# Editing a minibinder against an Ignicoccus THUMP domain-containing protein

The target, a THUMP domain-containing protein from Ignicoccus: MSDFNVTVACWRGKEIKAEAELRSYWDKEFYVVRRQPSLLIIKHKGDPFEAVKKLKEMVDPRYTTLLKAIPYDYSVPADINEVVKAVEKAAKKIPEGETFRITLQGPIFELRGDDWVELDREEVIRRVAEVVKRPVNLTQPQWVVYIKSLPLRGIQQAGISVHRPEWIFTVKPY

The starting design, a helical minibinder of 68 residues: SEEEVKETFEMLKRNPYFKEFMEELKKLSPEEAFREFKEQMSMVFDYEEMEEKVEEMWRRVQEEGLLQ

This is the structural model for those sequences.
Amino acid sequence: MSDFNVTVACWRGKEIKAEAELRSYWDKEFYVVRRQPSLLIIKHKGDPFEAVKKLKEMVDPRYTTLLKAIPYDYSVPADINEVVKAVEKAAKKIPEGETFRITLQGPIFELRGDDWVELDREEVIRRVAEVVKRPVNLTQPQWVVYIKSLPLRGIQQAGISVHRPEWIFTVKPY
Amino acid sequence: SEEEVKETFEMLKRNPYFKEFMEELKKLSPEEAFREFKEQMSMVFDYEEMEEKVEEMWRRVQEEGLLQ
Repeated sequence: MSDFNVTVACWRGKEIKAEAELRSYWDKEFYVVRRQPSLLIIKHKGDPFEAVKKLKEMVDPRYTTLLKAIPYDYSVPADINEVVKAVEKAAKKIPEGETFRITLQGPIFELRGDDWVELDREEVIRRVAEVVKRPVNLTQPQWVVYIKSLPLRGIQQAGISVHRPEWIFTVKPY
Repeated sequence: SEEEVKETFEMLKRNPYFKEFMEELKKLSPEEAFREFKEQMSMVFDYEEMEEKVEEMWRRVQEEGLLQ
């Protein structure tokens, strides 16, 4: 089913202008899956990591509608078992001996009996960290395991992005 | 770092959408304005130290009277 592979944050109320700005960089190589206040959920038709790299090269922070752009390796249901599987797969790109940290935004759930239970933030982080199998560094990580849980067409989904800190676009200098 | 916040703030001051955002905040109570500011600026900074950086930027906004 349809996924997303990029999220772009923008100034509130400027979602349409932000989409137009993105079209100036990516032309027709993407579509917006959903607009939310300050957020565009996007499916880029090419490599999302290259797409965000292009933004870093082309965007002028002084004039942009954009605040941040994050490429994703996978999007899965916000089910801890699915999240852990996706993280384990994406984290293989982290070289042996290089460090990581986890950043989690939004709820992740676990099915217990017939009920979906929202897990404590610390529990999610612990479960995810167990499958990365690389050293942790919370203050100067070489890699970020980024997890963003968001609602999409009635289903809570989690985007998984294993990236170096400099691979995302942000409007702040460097 | 404080230098990162300063550089970001000086750059954002020239951005027309930041200016529009400041004008919208003037219409709100101080408490609501800070809440909206925090929500929007949290999208600018890194995951760590974000609250410190947002608060530092808010101090600079106040210091320069951008909300009068």

The site centred on the target's Trp11, an exposed loop residue surrounded by the binder's Leu12, Tyr17, Phe18, Phe21, Gln40 and Met41. The binder's first helix also lay along the target's Val171, Lys172 and Pro173, while its acidic side chains paired with lysines and arginines around the site. All structures and binding effects here were computed, not measured.

## Aspartate in place of Glu20

The binder's Glu20, in helix 2, formed a salt bridge with the target's Lys14. Calculations indicated that aspartate was neutral toward complex formation, so the working design stayed the same. The shorter acid still reached Lys14, which probably explains the tie.

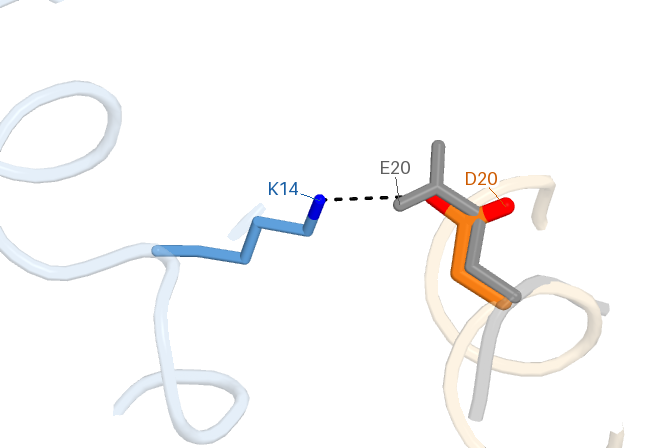
Aspartate (orange) in place of Glu20 (gray), with the target's Lys14 (blue). Each close-up shows one of several predicted models, with close polar atoms joined by dashes; the text follows the consensus of the predictions, so the two can differ.

## Proline in place of Glu48

Early in helix 4, the binder's Glu48 lay against the target's Arg101 in a salt bridge. With proline there, the candidate was predicted to bind about equally well and was not kept. Proline only grazed the target's Arg101 and Arg121, but a new bridge from binder Asp46 to target Lys68 may have compensated.

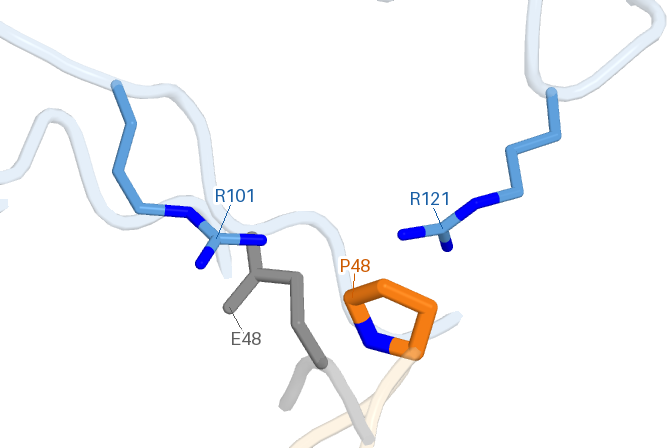
Proline in place of Glu48 near target Arg101 and Arg121, with the old binder superposed on the new pose.

## Asparagine in place of Met11

The binder's Met11, in helix 1, rested against the target's Pro61, Arg62 and Val171. The asparagine candidate was a tighter predicted binder and became the working design. Asn11 hydrogen-bonded to the backbone of target Val171, and binder Glu4 and Glu7 gained contact with target Pro173, although binder Asn15 lost its bond to target Pro61. Exposed backbone plausibly suited a small amide better than a greasy chain.

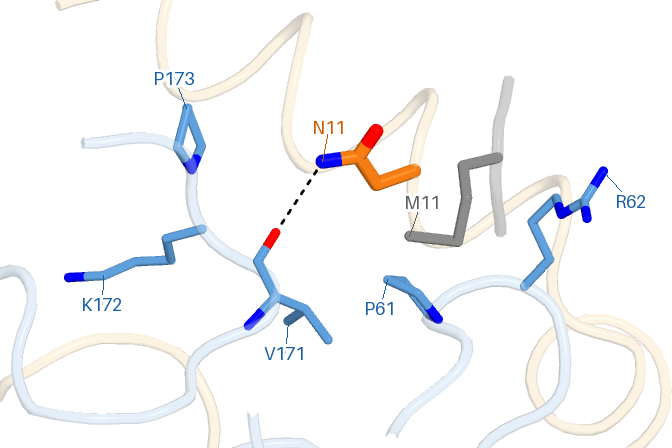
Asparagine in place of Met11, with target Pro61, Arg62, Val171, Lys172 and Pro173.

## Isoleucine in place of Pro16

At the start of helix 2, the binder's Pro16 just brushed the target's Arg62. Isoleucine raised predicted affinity and was carried forward. Ile16 leaned on target Tyr63 and made a main-chain hydrogen bond with Arg62, while binder Asn15 regained its bond to the Pro61 backbone. Proline has no amide hydrogen to donate, so the backbone may have contributed alongside the new side chain.

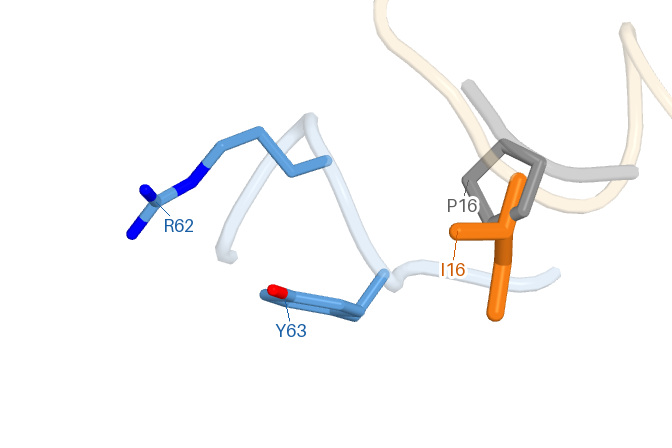
Isoleucine in place of Pro16, beside target Arg62 and Tyr63.

## Arginine in place of Glu39

The binder's Glu39, in helix 3, was paired with the target's Arg12 in the working design. The charge reversal was computed to be neutral toward complex formation and was not adopted. It brought like charges together, so the tie suggested a dispensable bridge, perhaps because water screened it.

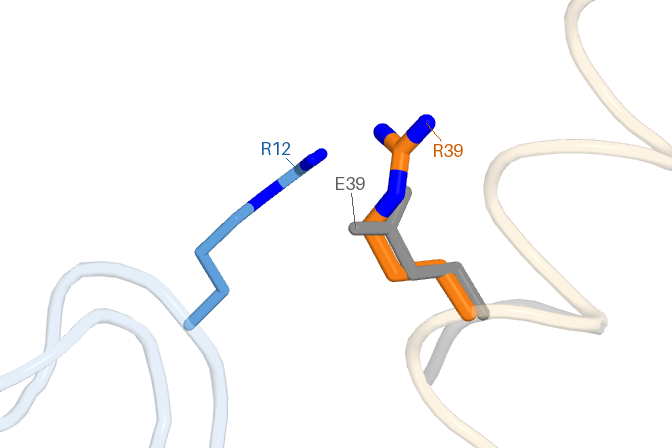
Arginine in place of Glu39, near target Arg12.

## Tyrosine in place of Glu48

By now the binder's Glu48 formed its salt bridge with the target's Arg121. With tyrosine there, the candidate was expected to bind worse and was set aside. The ring lay against target Arg101, and contacts rearranged, with binder Asp46 leaving target Thr103 for Gln105 and Tyr146. Proline had been tolerated in an earlier background, so bulk seemed a likelier cause than lost charge alone.

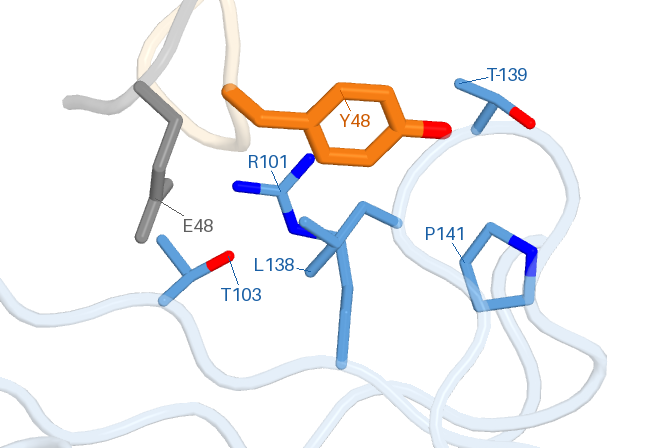
Tyrosine in place of Glu48 among target Arg101, Thr103, Leu138, Thr139 and Pro141, with the old binder superposed on the new pose.

## Phenylalanines in place of Glu4 and Tyr17, arginine in place of Glu36

The binder's Glu4 bridged to target Lys172 and touched Pro173, its Tyr17 contacted target Trp11, Lys14, Thr64 and Thr65, and its Glu36 bridged to target Arg12. The resulting candidate was modelled as about as tight a binder as the working design, which stayed. Phe4 rested on Lys172 and Pro173, Phe17 kept the tyrosine's partners and added target Tyr63, and Arg36 faced Arg12's like charge. Extra packing may have offset the lost bridges.

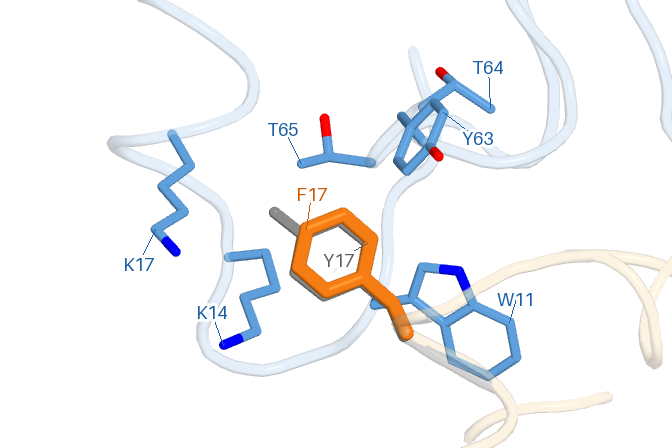
Phenylalanine in place of Tyr17, with target Trp11, Lys14, Lys17, Tyr63, Thr64 and Thr65.

## Leucine in place of Phe9, phenylalanine in place of Met43, aspartate in place of Glu49

The binder's Phe9 had no lasting target contact, its Met43 in helix 3 covered target Ala9, Ser38 and Leu39, and its Glu49 bridged to target Lys172. Together the edits raised predicted affinity, and all entered the working design. Leu9 stayed clear of the target, Phe43 sat on Ala9 and Ser38, and Asp49 only skimmed target Arg101. The contacts did not explain the gain, and no single edit could be credited.

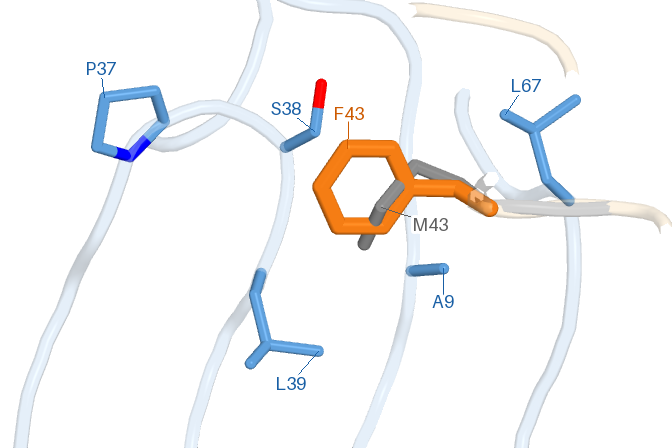
Phenylalanine in place of Met43, with target Ala9, Pro37, Ser38, Leu39 and Leu67.

## Aspartate in place of Tyr47

The binder's Tyr47, opening helix 4, leaned on the target's Arg121. Calculations indicated that aspartate made little difference to complex formation, and it was not retained. Asp47 scarcely reached target Arg101 and Lys172, while binder Asp46 switched its bridge from Lys172 to Lys68. This region apparently had alternative arrangements of similar worth.

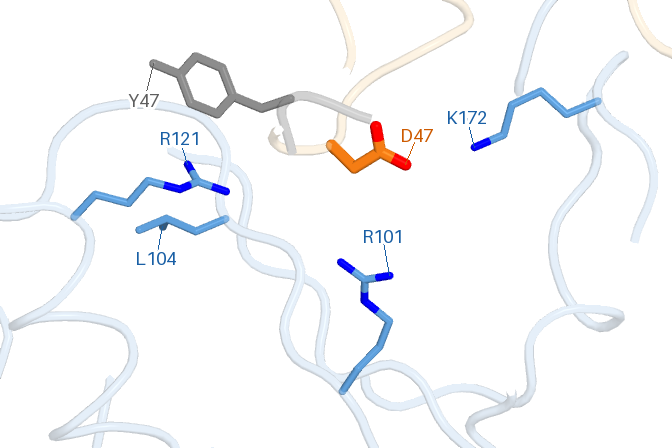
Aspartate in place of Tyr47, with target Arg101, Leu104, Arg121 and Lys172.

## Valine in place of Asn11, arginines in place of Lys13 and Glu63

The binder's Asn11 hydrogen-bonded to the backbone of target Val171, whereas its Lys13 and Glu63 had no persistent target partners. With these edits, the candidate was predicted to bind worse and was dropped. Val11 touched target Pro173 but could not replace the hydrogen bond, and neither arginine engaged the target. Losing that bond would fit the methionine comparison, though the arginines could not be excluded.

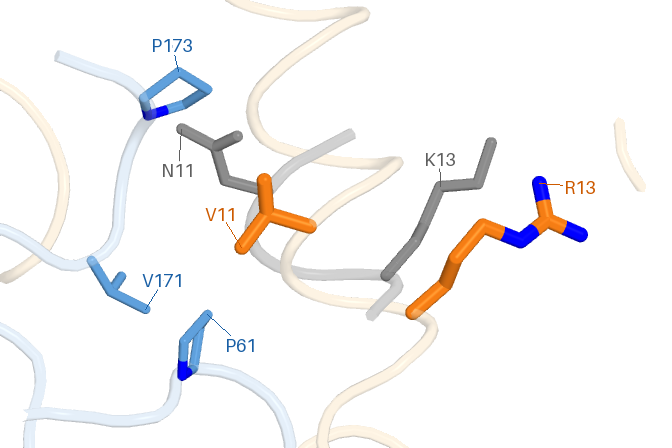
Valine in place of Asn11 and arginine in place of Lys13, with target Pro61, Val171 and Pro173.

## Glycine in place of Glu36, methionine in place of Phe43, valine in place of Phe45

The binder's Glu36 bridged to target Arg12, its Phe43 covered target Ala9 and Ser38, and its loop residue Phe45 lay against target Lys172. This candidate was a looser predicted binder than the working design and was not kept. Gly36 lost the bridge, Met43 resumed its earlier contacts, and Val45 left Lys172, hardly reaching target Lys68 and Gln105. Reduced packing or glycine's poor helix propensity could have contributed.

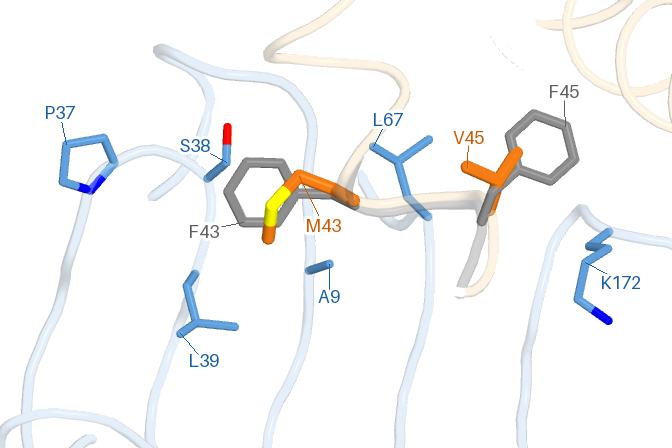
Methionine in place of Phe43 and valine in place of Phe45, with target Ala9, Pro37, Ser38, Leu39, Leu67 and Lys172.

## Asparagine in place of Leu12

The binder's Leu12, in helix 1, touched both Trp11 and Val171 of the target. Asparagine lowered predicted affinity, so leucine stayed. Asn12 made only glancing contact with Trp11, and binder Val44 also lost Val171. The amide that suited the neighbouring position was probably too polar for this hydrophobic cluster.

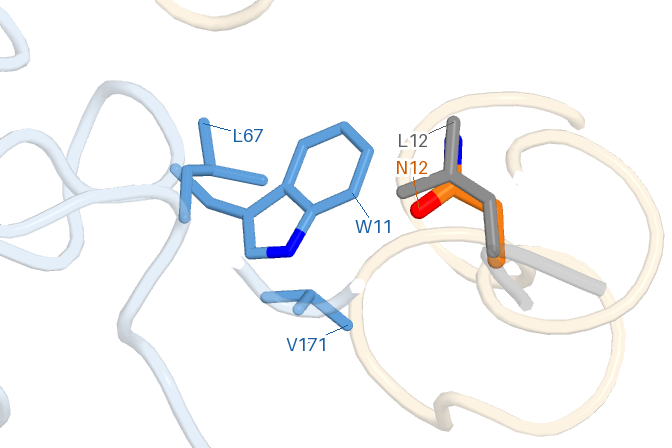
Asparagine in place of Leu12, with target Trp11, Leu67 and Val171.

## Arginine in place of Glu4, threonine in place of Leu12, alanine in place of Phe18

The binder's Glu4 engaged target Lys172 and Pro173, its Leu12 touched target Trp11 and Val171, and its Phe18 also met Trp11. Calculations indicated that the combination strongly disfavored complex formation, and it was discarded. Arg4 only grazed target Thr170, Thr12 lost steady contact, and Ala18 still touched Trp11 with a much smaller side chain. Thinning the tryptophan's cover was a plausible cause, consistent with the Asn12 result, but the charge reversal may also have counted.

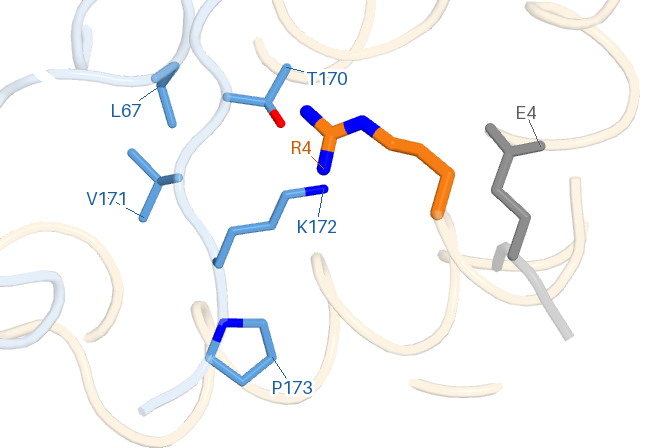
Arginine in place of Glu4, with target Leu67, Thr170, Val171, Lys172 and Pro173.

## Aspartate in place of Phe43

The binder's Phe43 rested on the target's Ala9 and Ser38. With aspartate there, the candidate was expected to bind worse, and the working design stood. Asp43 hydrogen-bonded to target Gln105 and, through backbone, to Lys68, but left its old patch, and binder Gln40 lost its bond to Ser38. The patch apparently preferred nonpolar cover, which both methionine and phenylalanine had supplied.

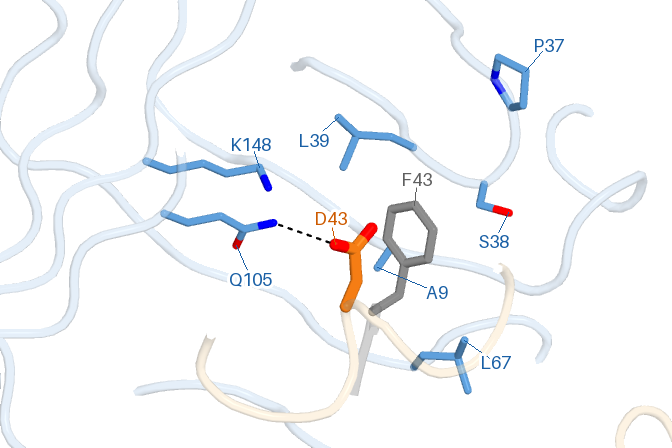
Aspartate in place of Phe43, with target Ala9, Pro37, Ser38, Leu39, Leu67, Gln105 and Lys148.

## Glutamate in place of Phe21, lysine in place of Gln40, glutamate in place of Asp46

The binder's Phe21 and Gln40 both touched target Trp11, with Gln40 also hydrogen-bonding to Ser38 and the Arg12 backbone. Its Asp46 contacted target Thr103 and bridged to Lys172. The resulting candidate was a far looser predicted binder and was not adopted. Glu21 put a charge against Trp11, Lys40 lay against Arg12 without the hydrogen bonds, and Glu46 moved to target Lys68, Gln105 and Lys148. Disruption around the tryptophan seemed the likeliest cause, although no edit was tested alone.

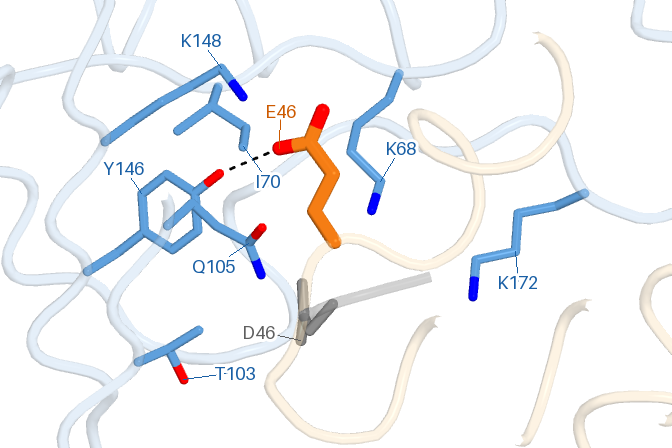
Glutamate in place of Asp46, with target Lys68, Ile70, Thr103, Gln105, Tyr146, Lys148 and Lys172.

## The best design and what the target wants

The best design overall: SEEEVKETLENLKRNIYFKEFMEELKKLSPEEAFREFKEQMSFVFDYEDMEEKVEEMWRRVQEEGLLQ

It carried Leu9, Asn11, Ile16, Phe43 and Asp49, and was predicted to bind far better than the starting design, with a confidently modelled interface.

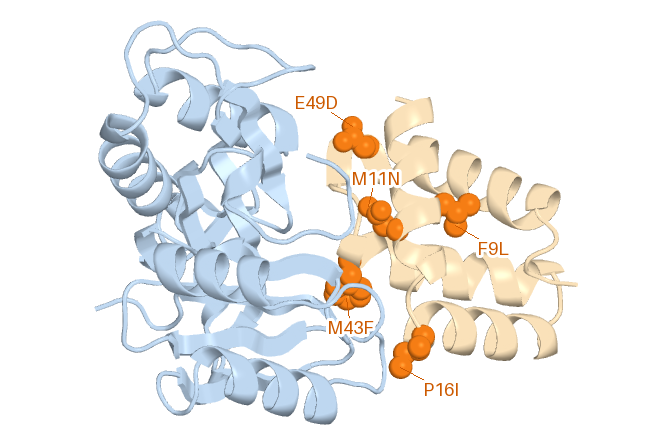
The final complex, with the target pale blue, the binder pale orange and side chains that differ from the start as orange spheres.

The predictions favored a hydrophobic collar around the target's Trp11, built from binder Leu12, Tyr17, Phe18, Phe21 and Met41, with Val44 and a large nonpolar residue at 43 covering the adjacent surface. Evidence from single edits was clearest at 12 and 43.

They also favored bonds to exposed target backbone: binder Asn11 to Val171, Asn15 to Pro61 and Thr64, and Gln40 to Arg12, with isoleucine rather than proline at binder position 16 to engage Arg62 and Tyr63.

Peripheral salt bridges appeared more negotiable, since binder position 20 accepted a shorter acid and 39 a reversed charge. The predictions argued against tyrosine at 48, an acid at 43, and small or polar replacements in the collar around the target's tryptophan.